# Editing a nanobody against a plasmid stabilization protein

The target, a Verrucomicrobiaceae plasmid stabilization protein: MKVHDVVWTLAVEADVQAIYEDYEQREEGAGDVFYADLLNCVQLLARHPLLGSSLKNRRLRRVLVYNRHFGLFYVPESRGVVLHALIDLRRDPEMLARRLRDL

The starting binder, a 118-residue nanobody: EVQLVESGGGLVQAGGSLRLSCAASGSISNTHLNRWYRQAPGKQRELVASILFSSFAKYVDSVKGRFTISRDNAENTLYLQMNSLKPEDTAVYYCWDRRYDGGPGDYWGQGTQVTVSS

The two are predicted to dock like this:
């Protein structure tokens, strides 16, 4: 099975850092649990770039992470996947739409 | 299995500087959580600095502004730049690597001694 490249954009890195910090502020170690789940999902995407659901009229795809709390938004590319955003799906829909428009 | 080997420790006068290196036998990437810990005689091991991605570094209050954690993924090496050293920084310094790429995931270096004389 071929493993594809994974590109972490600065935007998705910032998303991950913010979520990690938020969990750690609530409970020591909770950020580690979240991050382990995220990385397992990214490893699956590296093997199966088309695993996520397509967004209508866009190349952007979404997979659900950490008990379906977050959407990991990415674009499959010829050499792998580019991770663009990790967004809390329980947030205000207007905020989510704005983040996706900027992608 | 990853091996981590620290170097760069030694004896230094107060006010001096040292740069610790931690060479990994395998790849280090921005997705790893990397840390330096230290253990002074008779004390518990304590966190000194941690880094996630290229832009997220944290430090214990006693070293803020004096120490800088960094890593060079091309060289598979984690660094700790230690400036304005104090006798209280005397300890064995350990590097630590947490990765999630195939098993439970903490790797420790063997440690390097830093001794700061007054």
């Amino acid at each position: 099975m071929k493993v594809h490249d994974v590109v972490w954009t600065l935007a998705v890195e910032a998303d991950v850092q913010a979520i990690y910090e938020d969990y750690e502020q609530r409970e020591e170690g909770a950020g580690d649990v979240f991050y382990a789940d995220l990385l397992n999902c990214v490893q699956l995407l590296a093997r199966h770039p088309l695993l996520g659901s397509s967004l209508k009229n866009r190349r952007l795809r979404r997979v659900l992470v950490y008990n379906r709390h977050f959407g990991l938004f990415y674009v499959p590319e010829s050499r792998g996947v580019v991770l663009h955003a990790l967004i809390d799906l329980r947030r205000d829909p207007e905020m989510l739409a704005r983040r996706l428009r900027d992608l | 299995e990853v091996q981590l080997v620290e170097s760069g420790g030694g004896l230094v006068q107060a006010g001096g500087s040292l740069r610790l290196s931690c060479a990994a036998s395998g790849s280090i990437s921005n997705t790893h959580l990397n840390r330096w810990y230290r253990q002074a005689p008779g004390k518990q091991r304590e966190l000194v600095a941690s880094i996630l991605f290229s832009s997220f570094a944290k430090y214990v209050d006693s070293v803020k502004g004096r120490f800088t954690i960094s890593r060079d993924n091309a060289e598979n090496t984690l660094y700790l730049q230690m400036n304005s050293l104090k006798p209280e920084d005397t300890a064995v310094y350990y590097c630590w690597d947490r990765r999630y790429d195939g098993g439970p995931g903490d790797y420790w270096g063997q440690g390097t001694q830093v001794t700061v004389s007054s």

The site is mostly helical, with the target's Trp8 contributed by a strand. At the start, the binder's Thr31 in CDR1 touches that tryptophan, CDR2 covers the target's Val16, Gln17, Tyr20 and Tyr35, and CDR3 reaches its Asp32, Ala36 and Leu39.

All structures and outcomes here come from computation, with nothing measured in an assay. Each mutant is built on, and compared with, the best design so far. Edits always refer to the binder, and numbering runs sequentially along each chain rather than following an antibody scheme.

## 1. Ser55Gly + Tyr100His

Does Ser55Gly + Tyr100His damage binding to the target?

Result: It does; predicted binding suffers badly. Ser55 had hydrogen-bonded to the target's Gln17, while Tyr100 lay against its Tyr35, Ala36 and Leu39. Glycine has no hydroxyl and histidine offers less hydrophobic surface, so either could matter. The mutant cannot be placed reliably, and the starting design stays.

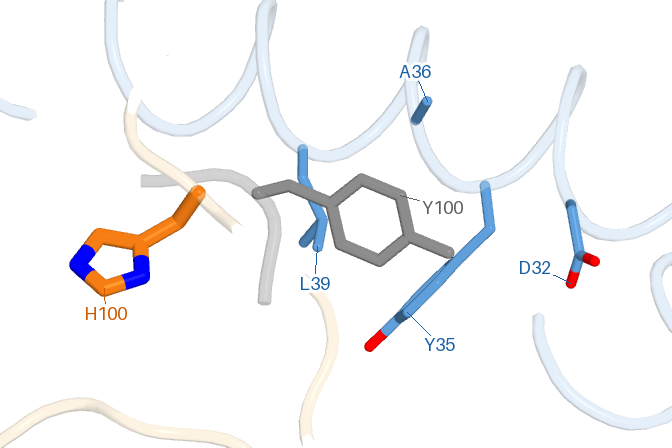
Tyr100His laid onto the earlier pose near target Asp32, Tyr35, Ala36 and Leu39, with the old side chain gray, the new one orange and target residues blue. The close-ups each come from a single predicted structure, whose polar contacts are dashed; the text goes by what most predictions agree on, which may be fewer bonds.

## 2. Leu52Met

Would you expect Leu52Met to help this binder engage the target?

Result: Yes, it should help. In CDR2, leucine touched only the target's Tyr35, whereas the longer, flexible methionine also reaches Gln17 and Tyr20. The pose shifts, bringing the binder's Phe56 against target Glu13 and Ala14 but breaking Ser55's hydrogen bond. Met52 is carried forward.

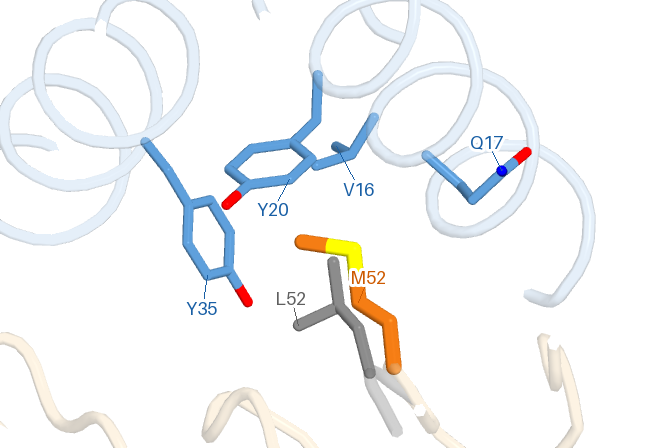
Leu52Met beside target Val16, Gln17, Tyr20 and Tyr35.

## 3. His32Asn + Arg98Met

Up, down or flat: how does His32Asn + Arg98Met affect binding?

Result: Up, in the prediction. Arg98 in CDR3 gives up a salt bridge to the target's Asp32, and methionine packs against that residue, Tyr35 and Ala36. As the pose shifts, the binder's Arg35 takes over the salt bridge and hydrogen-bonds to target Tyr20, so the design seems to gain packing while keeping a charge pair.

Binder position 32 makes no lasting contact either way, though its contribution cannot be separated out. Both edits are kept.

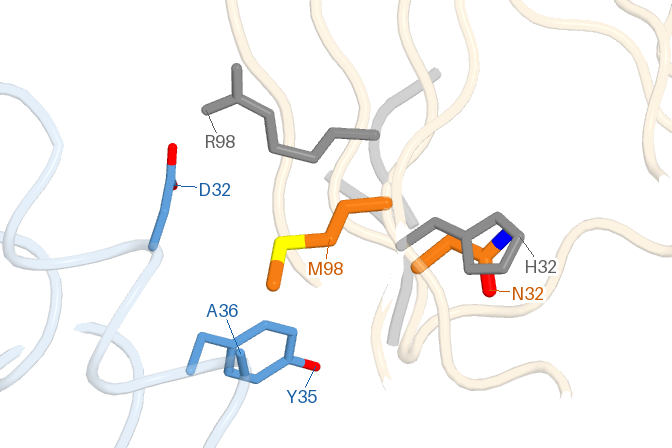
Arg98Met and His32Asn with target Asp32, Tyr35 and Ala36.

## 4. Met52Leu

Is Met52Leu likely to be harmful to binding?

Result: No, it is predicted to be about neutral. Leucine again touches only the target's Tyr35, giving up Gln17 and Tyr20. Methionine's earlier advantage therefore seems to depend on the surrounding sequence. The best design so far retains Met52.

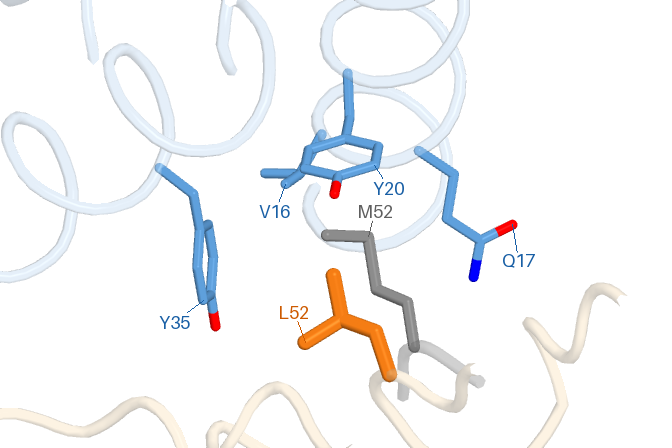
Met52Leu beside target Gln17, Tyr20 and Tyr35.

## 5. Met52Gly + Phe53Met

Does Met52Gly + Phe53Met cost us anything in binding?

Result: Yes, a great deal of predicted binding is lost, and the edits are dropped. Together, these CDR2 residues had covered the target's Trp8, Glu13, Val16, Gln17, Tyr20 and Tyr35. Removing one side chain and the neighbouring ring plausibly leaves too little to fill that surface, although no dependable pose emerges to confirm it.

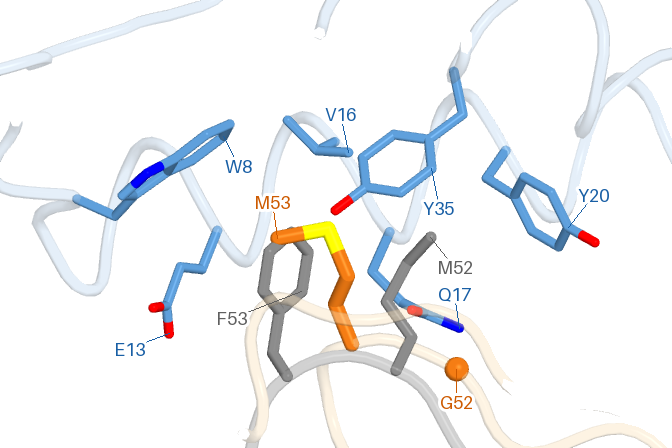
Met52Gly and Phe53Met with target Trp8, Val16, Tyr20 and Tyr35.

## 6. Leu33Asn

What would Leu33Asn do to complex formation?

Result: Complex formation is predicted to be disfavoured. Leu33 in CDR1 rests against both Tyr20 and Tyr35 of the target, while asparagine keeps only Tyr35. A polar amide is probably a poorer partner for these rings than a hydrocarbon side chain. Leucine stays.

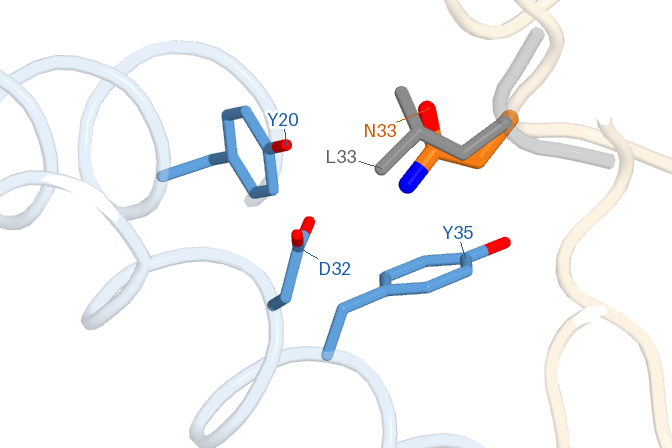
Leu33Asn near target Tyr20, Asp32 and Tyr35.

## 7. Phe53Leu + Pro104Ala

Does Phe53Leu + Pro104Ala damage binding?

Result: It doesn't; predicted binding is stable. Leucine keeps the target's Trp8, Glu13 and Val16 but loses Tyr35, and the binder's Ser54 gains hydrogen bonds to Glu13. In CDR3, Ala104 still touches target Ala36 and adds a backbone hydrogen bond to Asn40. Gains and losses may cancel, and neither edit is adopted.

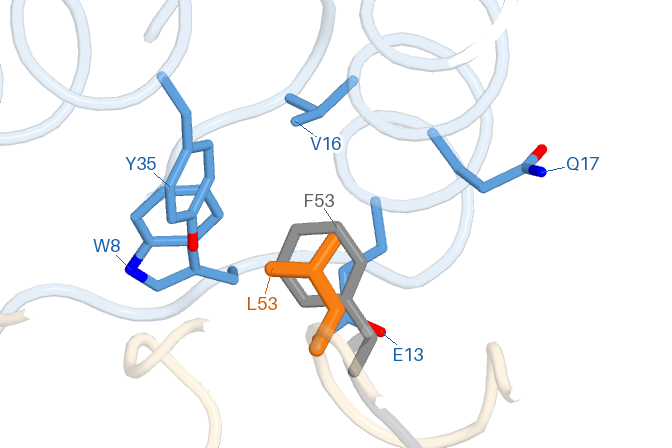
Phe53Leu with target Trp8, Glu13, Val16 and Tyr35.

## 8. Phe53Leu

Would you expect Phe53Leu alone to help engagement?

Result: No, it should hinder engagement. Leucine touches the same four target residues as phenylalanine, but the binder's Met98 and Pro104 lose target Ala36. New hydrogen bonds from Ser54 and Tyr100 apparently do not make up for this or for the missing ring. The comparison suggests that Pro104Ala was compensating in the previous mutant. Phe53 stays.

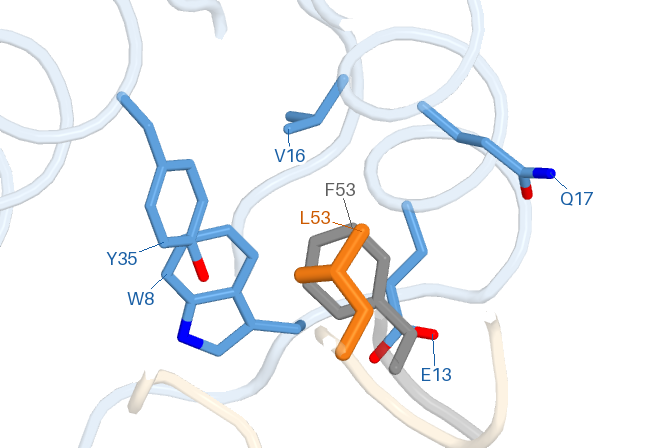
Phe53Leu among target Trp8, Glu13, Val16, Gln17 and Tyr35.

## 9. Arg35Gly + Phe56Tyr

Up, down or flat: where does Arg35Gly + Phe56Tyr take binding?

Result: Sharply down, as modelled. Glycine removes the binder's salt bridge to target Asp32 and its hydrogen bond to Tyr20. The pose shifts, with residue 56 moving from target Ala14 and Gln17 to Tyr20, Glu21 and Glu24, and the binder's Phe53 leaving Trp8. Losing the arginine anchor is a plausible cause, but the tyrosine may share responsibility. Both edits are discarded.

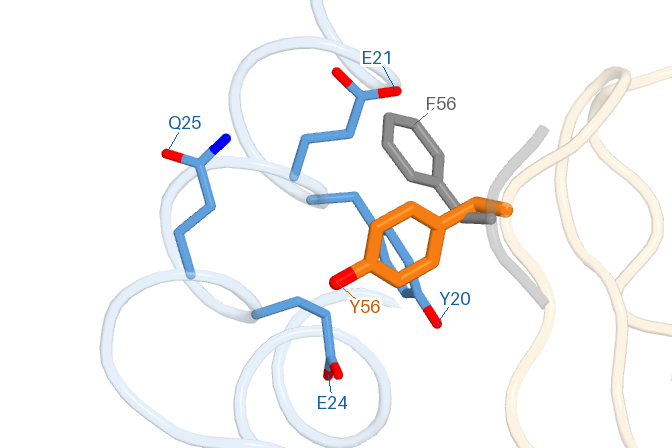
Phe56Tyr near target Tyr20, Glu21 and Glu24, with the old binder laid onto the new pose.

## 10. Leu33Met + Tyr100Val

Is Leu33Met + Tyr100Val likely to harm binding?

Result: Yes, the predicted harm is large, and neither edit is kept. Methionine preserves contact with both target tyrosines. Tyr100 by now lies along the target's Leu39, Asn40 and Gln43, and the much smaller valine misses Asn40. The binder's Lys58 and Pro104 also lose contacts. Reduced coverage may explain the drop, though either edit could contribute.

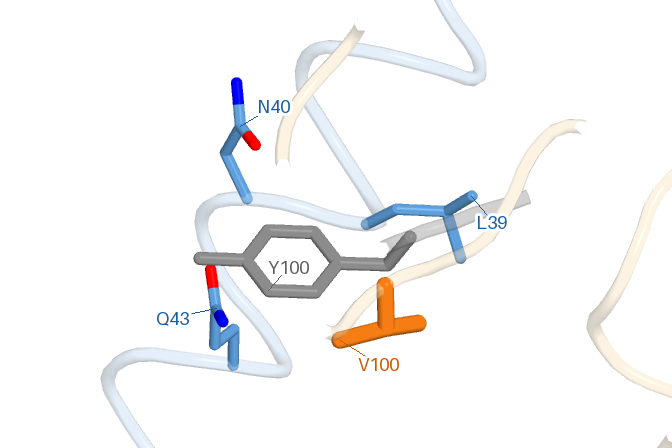
Tyr100Val against target Leu39, Asn40 and Gln43.

## 11. Trp96Tyr + Arg99Tyr

Is there any binding cost to Trp96Tyr + Arg99Tyr?

Result: Yes, a heavy predicted cost, so the pair is dropped. Trp96 only grazed the target's Asp32, and its replacement makes no stable contact. Tyr99 settles against target Leu39, which arginine merely brushed. However, the binder's Met52, Lys58 and Tyr100 each lose a partner, hinting that these CDR3 residues help position the rest of the interface.

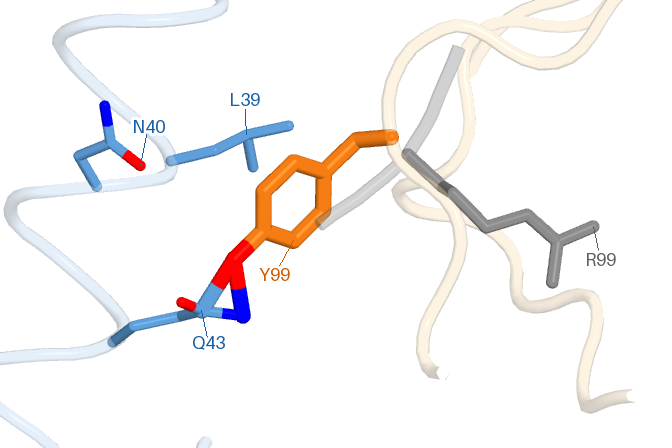
Arg99Tyr near target Leu39, Asn40 and Gln43.

## 12. Tyr100Leu

How would Tyr100Leu affect complex formation?

Result: Complex formation is predicted to be strongly disfavoured. Leucine keeps the target's Leu39 and finds Val42, but loses Asn40 and Gln43, while the binder's Met98 leaves target Tyr35. This partly polar patch seems to suit a long, flat ring with a hydroxyl better than a purely hydrophobic branch. Tyr100 stays.

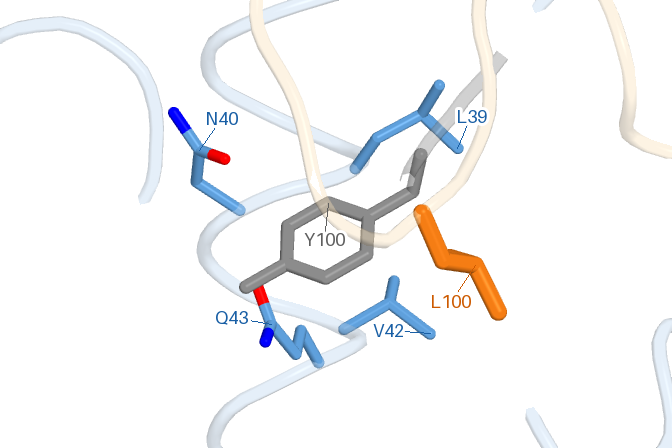
Tyr100Leu with target Leu39, Asn40, Val42 and Gln43.

## 13. Met52Tyr + Phe53His

Does Met52Tyr + Phe53His damage binding?

Result: It does; predicted binding falls steeply, and no trustworthy pose remains. Tyrosine may be too bulky where methionine fitted against the target's Gln17, Tyr20 and Tyr35, and histidine may be too polar beside its Trp8 and Val16. The two effects cannot be told apart, and neither edit goes forward.

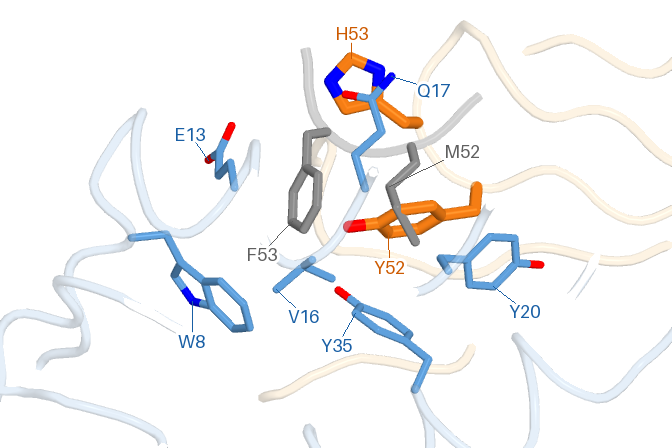
Met52Tyr and Phe53His with target Trp8, Val16, Gln17, Tyr20 and Tyr35.

## 14. Thr31Asn + Leu33Met

Would you expect Thr31Asn + Leu33Met to help engagement?

Result: No, it should hinder engagement severely. Yet Asn31 keeps the contact with target Trp8 and the backbone hydrogen bond to Tyr35, and Met33 still touches both tyrosines, so the contacts do not explain the loss. Leu33Met has now appeared in two much poorer mutants, but never alone. Both edits are left behind.

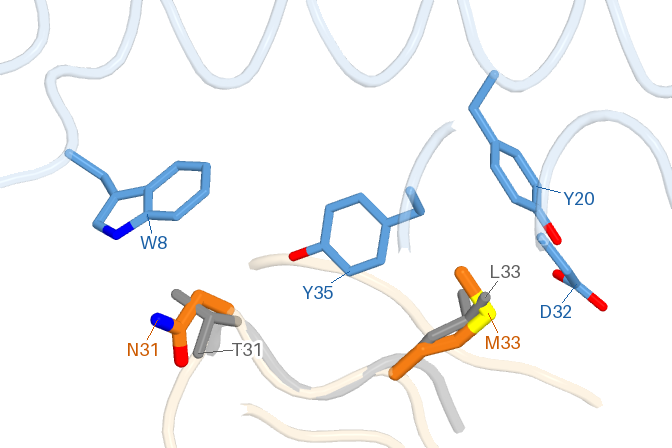
Thr31Asn and Leu33Met near target Trp8, Tyr20 and Tyr35.

## 15. Phe53Ile

Up, down or flat: what does Phe53Ile do to binding?

Result: Far down, by prediction. Isoleucine holds the target's Trp8 and Glu13 but loses Val16 and Tyr35. Branching close to the backbone, it probably fills this space even less well than leucine does. Phenylalanine stays.

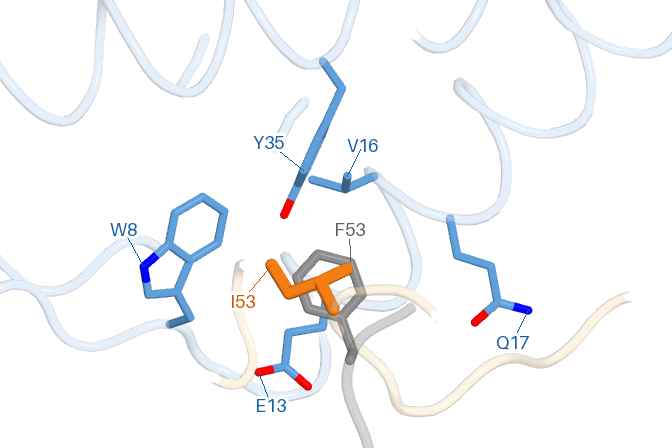
Phe53Ile among target Trp8, Glu13, Val16 and Tyr35.

## 16. Pro104Val + Gly105Arg

Is Pro104Val + Gly105Arg likely to be harmful to binding?

Result: No, it is predicted to be beneficial. Proline touched only the target's Ala36, whereas valine also reaches Leu39, even as the binder's Met98 and Tyr100 respectively let go of those residues. Valine plausibly suits this hydrophobic spot. Position 105 has no persistent contact before or after, but replacing glycine could alter the loop, so the credit belongs to the pair. Both are carried forward.

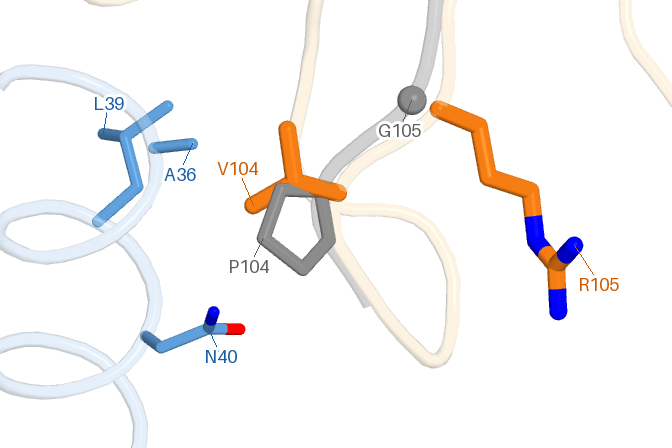
Pro104Val and Gly105Arg with target Ala36, Leu39 and Asn40.

## 17. Thr31Glu + Ala57Ile

Does Thr31Glu + Ala57Ile cost us any binding?

Result: No cost; predicted binding holds. Glutamate keeps threonine's contacts, adds a hydrogen bond to the target's Trp8 and reaches Leu39. Position 57 stays clear of the target. Losses elsewhere may offset the gains, as the binder's Met52 leaves target Tyr20 and its Lys58 stops packing against Glu21. Neither edit is adopted.

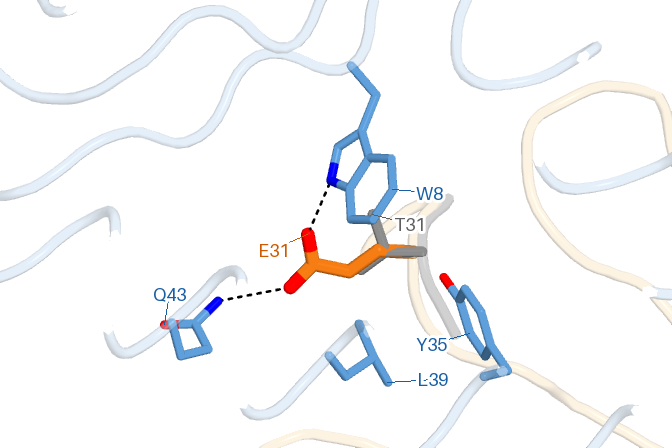
Thr31Glu near target Trp8, Tyr35, Leu39 and Gln43.

## What this target wants

The best design overall comes from mutant 16: EVQLVESGGGLVQAGGSLRLSCAASGSISNTNLNRWYRQAPGKQRELVASIMFSSFAKYVDSVKGRFTISRDNAENTLYLQMNSLKPEDTAVYYCWDMRYDGGVRDYWGQGTQVTVSS

It carries His32Asn + Leu52Met + Arg98Met + Pro104Val + Gly105Arg. Its modelled interface is confident, and its predicted binding is far better than the starting design's.

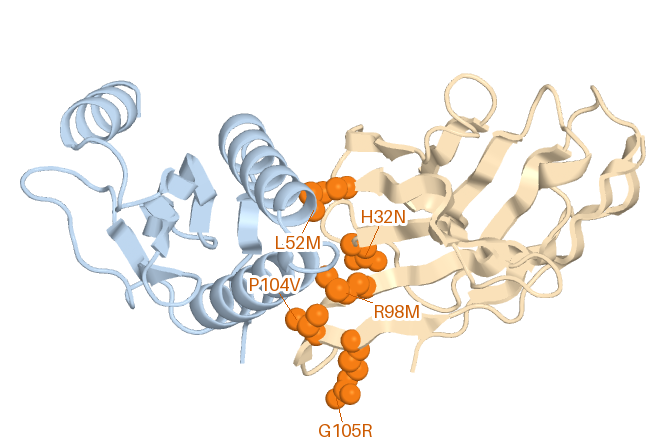
The final complex, with the target pale blue, the binder pale orange and side chains that differ from the start shown as orange spheres.

The predictions favor hydrophobic packing around the target's Tyr35, supplied by the binder's Leu33, Met52, Phe53 and Met98. Position 53 does best with phenylalanine, which spans target Trp8, Val16 and Tyr35. Position 52 accepts methionine or leucine, while position 33 prefers leucine to polar asparagine. In CDR3, the predictions favor tyrosine at 100, against target Asn40 and Gln43, and Val104, tested only with Arg105, over target Ala36 and Leu39.

Polar contacts complete the modelled interface. The binder's Arg35 pairs with target Asp32, its Lys58 pairs with Glu21, and its Thr31 backbone bonds to Tyr35.

The clearest things to avoid are aliphatic replacements for Phe53 or Tyr100, and asparagine at 33. Paired edits also argue for caution about removing Arg35, changing positions 52 and 53 together, or disturbing Trp96 and Arg99. Extra hydrogen bonds do not guarantee better predicted binding here, so the packing deserves protection first.